Biochemist: The target is bacterial thioredoxin: MSAEESAVKAVDGGSFAAAVIERSAQLPVLVDFWAEWCGPCKAVAPVLEELAARHAGKLEVVKLDVDASRDCAVEHAITGIPTVILFKDGQPVARETGALPLEQYAALVQPHLS

The starting design is an antibody Fv: VH: QVQLVQSGAEVKKPGSSVKVSCKASGGSLSKYLVSWVRQAPGQGLEWMGWIVPIWGSTNYAQKFQGRVIITADESSNTAYMELNSLKSEDTAVYYCAKIKLRYSGNVMILTENGLDIWGQGTMVTVSS VL: DIVLTQTPLSLPVSLGDQASISCRSSQSLLYSNGNNYLHWYLQKPGQSPKLLIYKASNRYSGVPDRFSGSGSGTDFTLKISRVEAEDLGVYFCSQFSLLQPMTFGAGTKLELK

Backbone model:
């Protein structure tokens, strides 16, 4: 893990339209809303990395720092973190709050793949 | 049972700075968000910013960005608000207020129940 | 910033009257968890503000049941069923979130006729 690049890439409010909304027309995009000061968010980060790796080519996982992109977090009604929202064809299709086990994230995204 | 006691009134000249203290008793500041709110004579309430000492995070109202510094000192259980480059319109009562940080299981809650305990206020008068 | 507009700004009453204060938000305060993050404070003369109602309708500890809050989304109301002398002062609505600047309404002064 030390020198390898993360499968989960960062997005912000400025890149959201292209990296999430437009991208989700090609491949579903799961957005992890998080913050550096959020212990549960950091604890779940490895789980979301594994989810991304397991679904390579079928799902894209990105993360958005709610402290750095507050307007974007407000627009998506984020009231607790971590929160994931799955986008497909420009629309939110699934949402879950809390640091969950891998298989619960897998179950969340599975109905929306292909 | 949690109390917030603020430092005493101050008279300042334009262009100077003021640093108001807010000492907590009945609990550690690390369990709280501490917010600073001011009220000019005969006016409403105006939010200045907050600090969460355990996160080391601050948030300042745009109006005060660059002039306000909010800090906390764990060893003295005291929060501070420093306002620089004072003007006569900064004449106001300055309040500290707090709310306990909330978690629900493994979720950090970002929306809060309002500021439940307020300090007594510190009058700062800016005059020539 | 979320703007909160209170009406009326001054509310003269007689003791025993029913009083009603309105707060309108420039944006919905109803969140996906079903809660409205709108709060009410009372500031009595010469005192610090005190939390009265949180999340639109919940009375804070020690607040008499003659105070009630209602509303959702953008429109909120604070009611006092029978005004007592200790209720006189300025009422503020407020919204608070870790992600946005905290804002207050301009206040409603409840005062004797």
């Amino acid at each position: 893990m030390s020198a390898e690049e993360s499968a989960v890439k960062a997005v912000d409010g400025g890149s959201f339209a292209a990296a999430v909304i437009e991208r989700s027309a090609q491949l579903p995009v799961l957005v992890d809303f998080w913050a550096e000061w959020c212990g549960p968010c950091k604890a779940v980060a490895p789980v979301l990395e594994e989810l991304a790796a397991r679904h390579a080519g079928k799902l894209e996982v990105v993360k958005l720092d709610v402290d750095a992109s507050r307007d974007c977090a407000v627009e998506h009604a984020i009231t607790g973190i971590p929160t994931v929202i799955l986008f497909k064809d420009g629309q939110p299709v699934a949402r879950e709050t809390g640091a969950l086990p891998l298989e619960q994230y897998a179950a969340l995204v599975q109905p929306h793949l292909s | 049972q949690v109390q917030l006691v603020q430092s005493g009134a101050e008279v300042k000249k334009p262009g100077s700075s003021v640093k108001v203290s807010c000492k907590a008793s009945g609990g550690s500041l690390s369990k709280y968000l501490v917010s600073w709110v001011r009220q000019a004579p005969g006016q409403g309430l105006e939010w200045m910013g907050w600090i969460v000492p355990i996160w080391g995070s601050t948030n300042y109202a745009q109006k005060f960005q660059g002039r306000v510094i909010i800090t906390a000192d764990e060893s003295s259980n005291t929060a501070y608000m420093e306002l620089n480059s004072l003007k006569s319109e900064d004449t106001a009562v300055y309040y500290c207020a707090k709310i306990k940080l909330r978690y629900s299981g493994n979720v950090m809650i970002l929306t809060e129940n309002g500021l439940d305990i307020w300090g007594q206020g510190t009058m700062v008068t800016v005059s020539s | 910033d979320i703007v909160l507009t209170q009406t009326p700004l001054s509310l003269p009453v007689s003791l025993g009257d029913q009083a009603s204060i309105s707060c309108r938000s420039s944006q919905s305060l109803l969140y996906s968890n079903g809660n409205n993050y709108l709060h009410w404070y009372l500031q009595k003369p010469g005192q610090s503000p005190k939390l009265l109602i949180y999340k639109a309708s919940n009375r804070y500890s020690g607040v008499p049941d003659r105070f009630s809050g209602s509303g959702s989304g953008t429109d909120f109301t604070l009611k006092i069923s029978r005004v007592e002398a200790e209720d006189l002062g300025v009422y503020f609505c407020s919204q608070f979130s870790l992600l946005q600047p905290m804002t207050f309404g301009a206040g409603t002064k409840l005062e004797l006729k």

Where does it sit?

Structural biologist: Numbering sequentially along each chain, it covers target Trp37 and Cys38, the loop from Thr79 to Ile81, and Ala99. Heavy-chain CDR-H3 supplies most of the contacts, helped by CDR-H2 and the light chain. All structures and binding effects here come from computation, not measurement.

Biochemist: Heavy-chain Trp55 and Met108 rest against target Trp37, the methionine also against Cys38, while heavy-chain Tyr103 has no stable contact. Does heavy-chain W55F/Y103F/M108V improve complementarity?

Structural biologist: No, predicted binding is about unchanged, so the start remains the running best. Heavy-chain Phe55 spreads across target Trp37 to Pro40, and heavy-chain Val108 trades target Cys38 for Pro40. Heavy-chain Thr111 loses target Thr79, perhaps offsetting any gain.

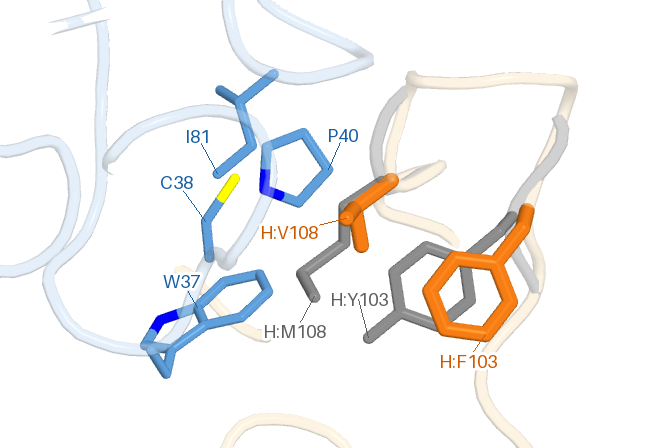
Heavy-chain M108V/Y103F with target Trp37, Cys38, Pro40 and Ile81, showing old side chains in gray, new ones in orange and the target in blue. Each close-up shows one of several predicted models, with close polar atoms joined by dashes; a bond that most other predictions lack is treated as absent in the text.

Biochemist: Heavy-chain Val107 touches target Gly80 and Thr97, and heavy-chain Leu110 bridges target Trp37 and the Thr79 loop. Light-chain Tyr31 and Leu99 meet target Thr79 and Val66, respectively. Does heavy-chain V107L/L110K with light-chain Y31V/L99T make a better binder?

Structural biologist: No, a worse one is predicted, with no reliable placement on the target. Putting a charged lysine into leucine's hydrophobic seat may contribute.

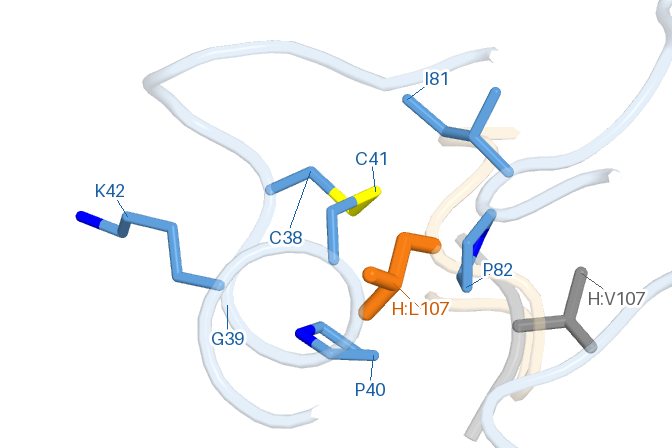
Heavy-chain V107L, overlaid on the earlier pose, with target Cys38 to Lys42, Ile81 and Pro82.

Biochemist: Does affinity improve with heavy-chain W55F/M108V, both beside target Trp37, plus light-chain S97T, at a serine without steady contact?

Structural biologist: No, predicted affinity probably drops. The pose is uncertain, so contacts cannot explain why.

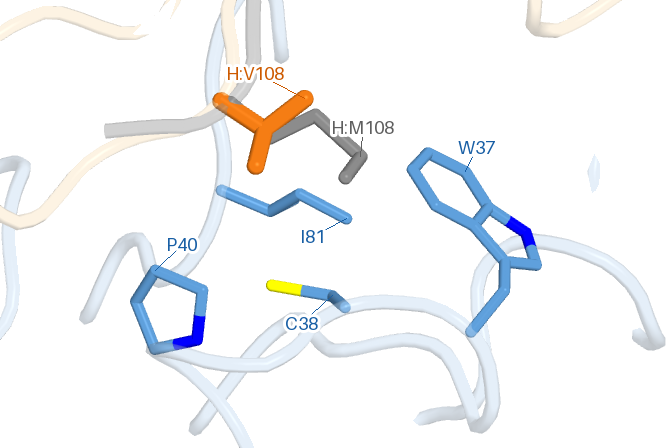
Heavy-chain M108V with target Trp37, Cys38, Pro40 and Ile81.

Biochemist: Heavy-chain Leu110 hydrogen-bonds through its backbone to target Thr79, which heavy-chain Thr111 also touches. Light-chain Ser32 grazes target Ala77, and light-chain Leu99 meets target Val66. Does heavy-chain L110P/T111N with light-chain S32G/L99D improve the fit?

Structural biologist: No, modelled binding worsens, and no dependable pose emerges. Proline lacks an amide hydrogen and could disrupt backbone pairing, while aspartate is a poor partner for valine.

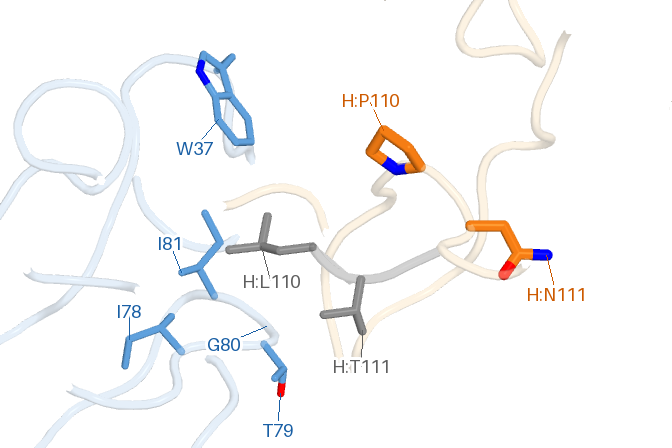
Heavy-chain L110P/T111N, overlaid on the earlier pose, with target Trp37 and Ile78 to Ile81.

Biochemist: Take heavy-chain V52I/Y103F/M108V with light-chain S97T. Of the old residues, only the methionine holds steady contacts, with target Trp37, Cys38 and Ile81. Is this a better binder?

Structural biologist: Yes, it is predicted to be, and becomes the running best. Heavy-chain Ile52 reaches target Trp37, heavy-chain Val108 keeps the backbone bond to target Ile81, and heavy-chain Leu110 gains target Ile78. Isoleucine's extra carbon may help enclose the indole ring, though no mutation is isolated.

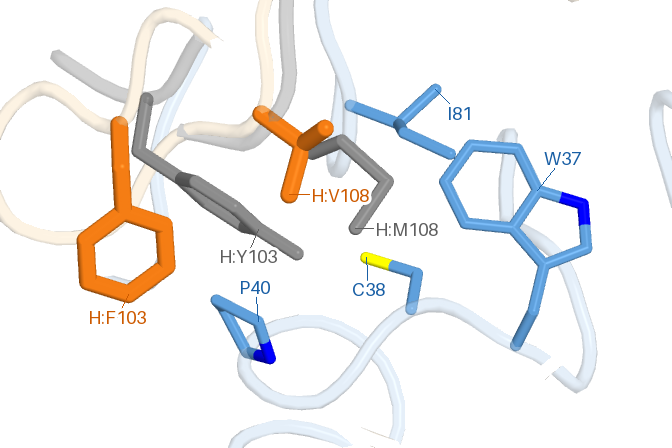
Heavy-chain M108V/Y103F with target Trp37, Cys38, Pro40 and Ile81.

Biochemist: Heavy-chain Thr111 touches target Thr79, while heavy-chain Ile99 and Asn113 lack stable contacts. Does heavy-chain I99L/T111L/N113V raise affinity?

Structural biologist: No, computed affinity drops. Heavy-chain Leu111 makes no steady contact, and heavy-chain Leu110 loses target Ile78, suggesting that this combination shifts the loop.

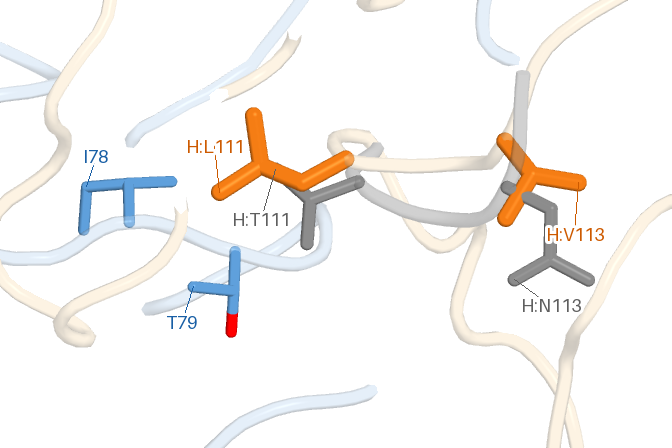
Heavy-chain T111L/N113V with target Ile78 and Thr79.

Biochemist: Heavy-chain Asn106 and Leu110 hydrogen-bond to target Ala99 and Thr79, respectively; heavy-chain Phe103 has no steady partner, and light-chain Tyr31 touches target Val74. Does heavy-chain F103N/N106F/L110D with light-chain Y31N improve complementarity?

Structural biologist: No, predicted binding is far worse, without a trustworthy pose. Burying aspartate is probably costly, and phenylalanine cannot reproduce asparagine's side-chain hydrogen bond.

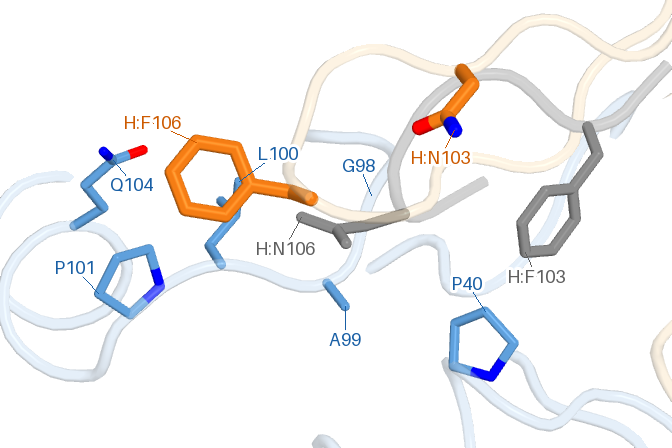
Heavy-chain N106F/F103N with target Pro40, Gly98 to Pro101 and Gln104.

Biochemist: Heavy-chain Ile109 brushes target Thr79 and Gly80, and heavy-chain Thr111 leans on that same threonine. Does heavy-chain I109D/T111L make a better binder?

Structural biologist: Yes, by prediction, and both mutations carry forward. The new residues keep the same partners, while light-chain Tyr31 loses target Val74, so contacts don't explain the gain. Aspartate may be tolerated because this position is only lightly engaged.

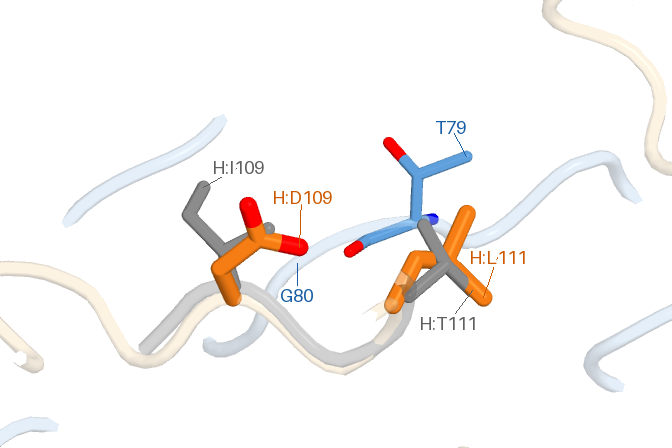
Heavy-chain I109D/T111L with target Thr79 and Gly80.

Biochemist: Heavy-chain Trp55 now covers target Gly39 and Pro40, and heavy-chain Val108 lies against target Trp37 and Pro40. Heavy-chain Asn106 and Leu111 meet target Ala99 and Thr79, respectively. Does heavy-chain W55F/N106M/V108K/L111Y improve affinity?

Structural biologist: No, expected affinity falls sharply, and the antibody cannot be placed with confidence. Lysine against a nonpolar patch is a plausible cause, though the other mutations may share the blame.

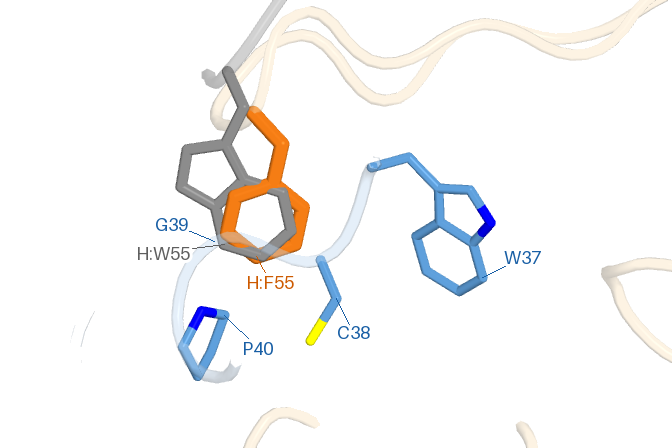
Heavy-chain W55F, overlaid on the earlier pose, with target Trp37 to Pro40.

Biochemist: Does heavy-chain W55F/N113V improve the fit? It replaces that tryptophan over target Gly39 and Pro40, and an asparagine without stable contact.

Structural biologist: Yes, modelled binding improves, giving a new running best. Heavy-chain Phe55 adds target Trp37 and Cys38, although heavy-chain Val107 loses target Gly98. The smaller ring may settle more closely, but earlier variants containing it bring no gain, so context or the new valine may matter.

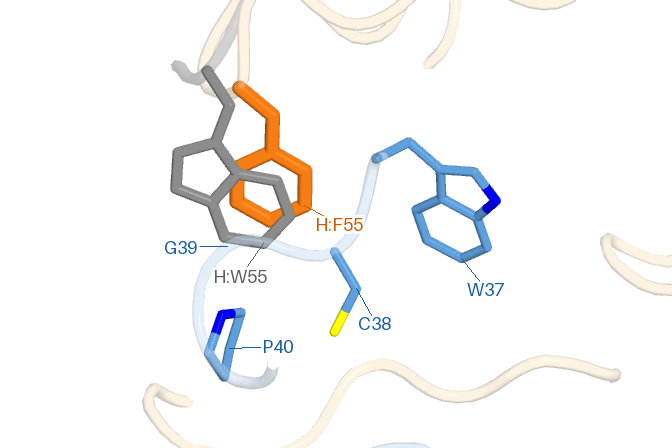
Heavy-chain W55F with target Trp37, Cys38, Gly39 and Pro40.

Biochemist: Heavy-chain Lys100, Arg102 and Gly114 have no steady hold on the target. Does heavy-chain K100D/R102K/G114L make a better binder?

Structural biologist: Yes, it is predicted to, and all three are kept. The replacements make no stable contact either. Reduced positive charge or a less flexible CDR-H3 might help, but that is conjecture.

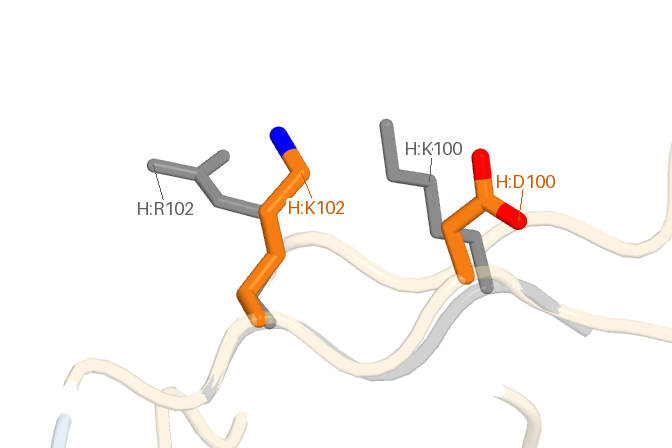
Heavy-chain K100D/R102K, with no target residue near enough to draw.

Biochemist: Light-chain Ser32, Leu98 and Pro101 touch target Ala77, Trp37 and Arg70, respectively. Does light-chain S32A/L98I/P101T raise affinity?

Structural biologist: No, computed affinity drops steeply. Light-chain Ile98 retains target Trp37, but the other two positions lose their partners, and heavy-chain Phe55 loses target Cys38. Proline's rigid ring may be holding CDR-L3 against the target helix.

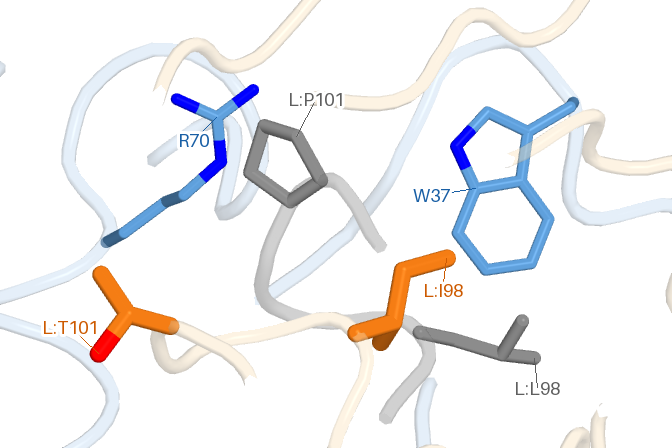
Light-chain L98I/P101T with target Trp37 and Arg70.

Biochemist: Heavy-chain Leu33 and Ile99 lack steady contacts, heavy-chain Asn106 bonds to target Ala99, and light-chain Leu98 meets target Trp37. Does heavy-chain L33G/I99L/N106H with light-chain L98F improve complementarity?

Structural biologist: Yes, predicted binding improves, and this becomes the running best. Heavy-chain His106 preserves the hydrogen bonds to target Ala99, and light-chain Phe98 offers target Trp37 an aromatic partner, which may help. Packing against target Cys38, Gly80, Thr97 and Ala99 diminishes, however, so contacts give an incomplete explanation.

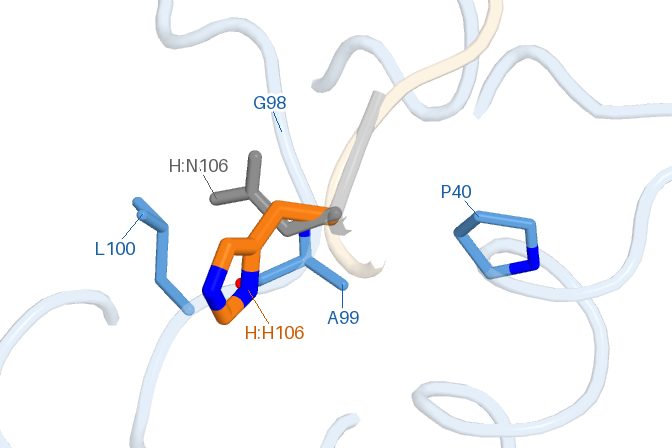
Heavy-chain N106H with target Pro40, Gly98, Ala99 and Leu100.

Biochemist: Heavy-chain His106 bonds to target Ala99, while heavy-chain Val108 and light-chain Phe98 both touch target Trp37. Does heavy-chain H106N/V108I with light-chain F98L make a better binder?

Structural biologist: No, a worse one in the prediction. Heavy-chain Ile108 adds target Cys38, but heavy-chain Asn106 makes no side-chain hydrogen bond here. Heavy-chain Phe55 and Leu110 lose target Trp37 and Ile78, respectively. Those losses, or removing the light-chain aromatic ring, may outweigh the added packing.

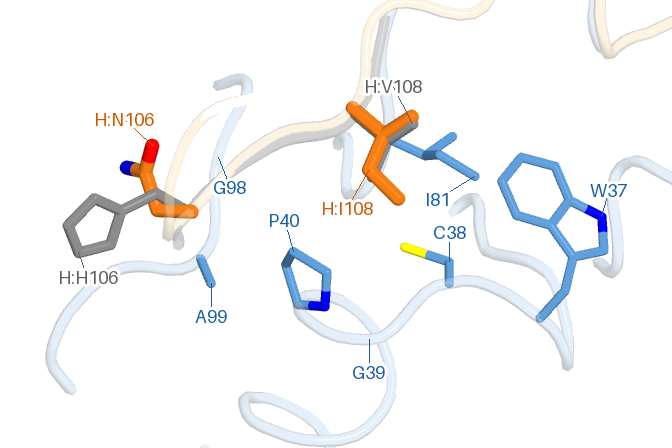
Heavy-chain V108I/H106N with target Trp37 to Pro40, Ile81 and Ala99.

Biochemist: Heavy-chain Phe55 and Leu110 both touch target Trp37, heavy-chain Gly105 skims target Pro40, and heavy-chain Val107 meets target Gly80 and Gly98. Does heavy-chain F55Y/G105T/V107A/L110V improve affinity?

Structural biologist: No, expected affinity is about steady, and the running best stands. Heavy-chain Tyr55 and Val110 lose target Trp37, and heavy-chain Ala107 makes only glancing contacts. The backbone bond to target Thr79 survives, and new light-chain contacts with target Ala73 and Val74 may compensate.

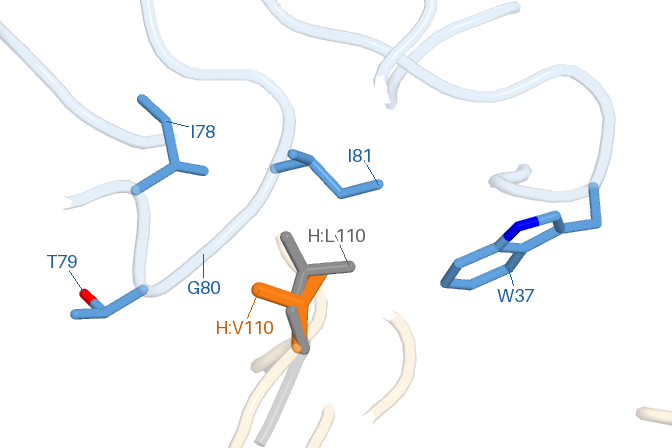
Heavy-chain L110V with target Trp37 and Ile78 to Ile81.

Biochemist: Which design is best overall?

Structural biologist: The one completed by heavy-chain L33G/I99L/N106H with light-chain L98F, which has a confident pose and is predicted to bind far better than the start: VH: QVQLVQSGAEVKKPGSSVKVSCKASGGSLSKYGVSWVRQAPGQGLEWMGWIIPIFGSTNYAQKFQGRVIITADESSNTAYMELNSLKSEDTAVYYCAKLDLKFSGHVVDLLEVLLDIWGQGTMVTVSS VL: DIVLTQTPLSLPVSLGDQASISCRSSQSLLYSNGNNYLHWYLQKPGQSPKLLIYKASNRYSGVPDRFSGSGSGTDFTLKISRVEAEDLGVYFCSQFTFLQPMTFGAGTKLELK

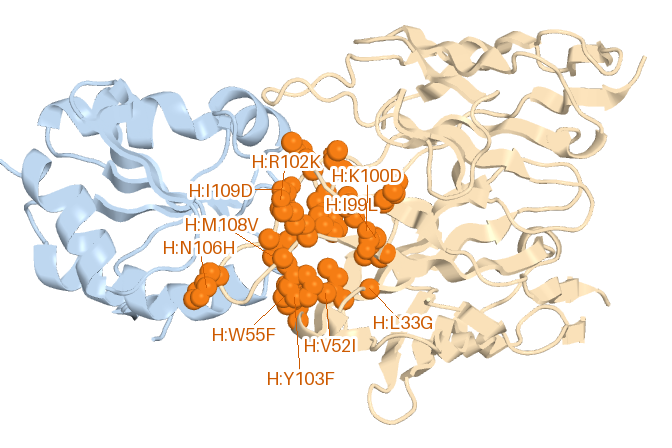
The final complex, with the target pale blue, the binder pale orange and side chains that differ from the start as orange spheres.

Biochemist: What does this target want from a binder?

Structural biologist: The predictions favor hydrophobic and aromatic side chains around target Trp37: heavy-chain Trp50, Ile52, Phe55, Val108 and Leu110, plus light-chain Phe98. They also favor backbone pairing from heavy-chain positions 106, 108 and 110 to target Ala99, Ile81 and Thr79, respectively, with a hydrogen-bonding histidine or asparagine at the first and aliphatic residues at the others. Light-chain Ser32, Leu99 and Pro101 look worth keeping against target Ala77, Val66 and Arg70.

Variants with charge at heavy-chain 108 or 110, proline at 110, or a bulky nonpolar residue at 106 all fare poorly, whereas aspartate is accommodated at heavy-chain 109. These are lessons from combinations: heavy-chain I99L, T111L and N113V lose together, yet all appear in the best design. Overall, the predictions favor keeping the central contacts nonpolar and the backbone bonds intact while varying the residues around them.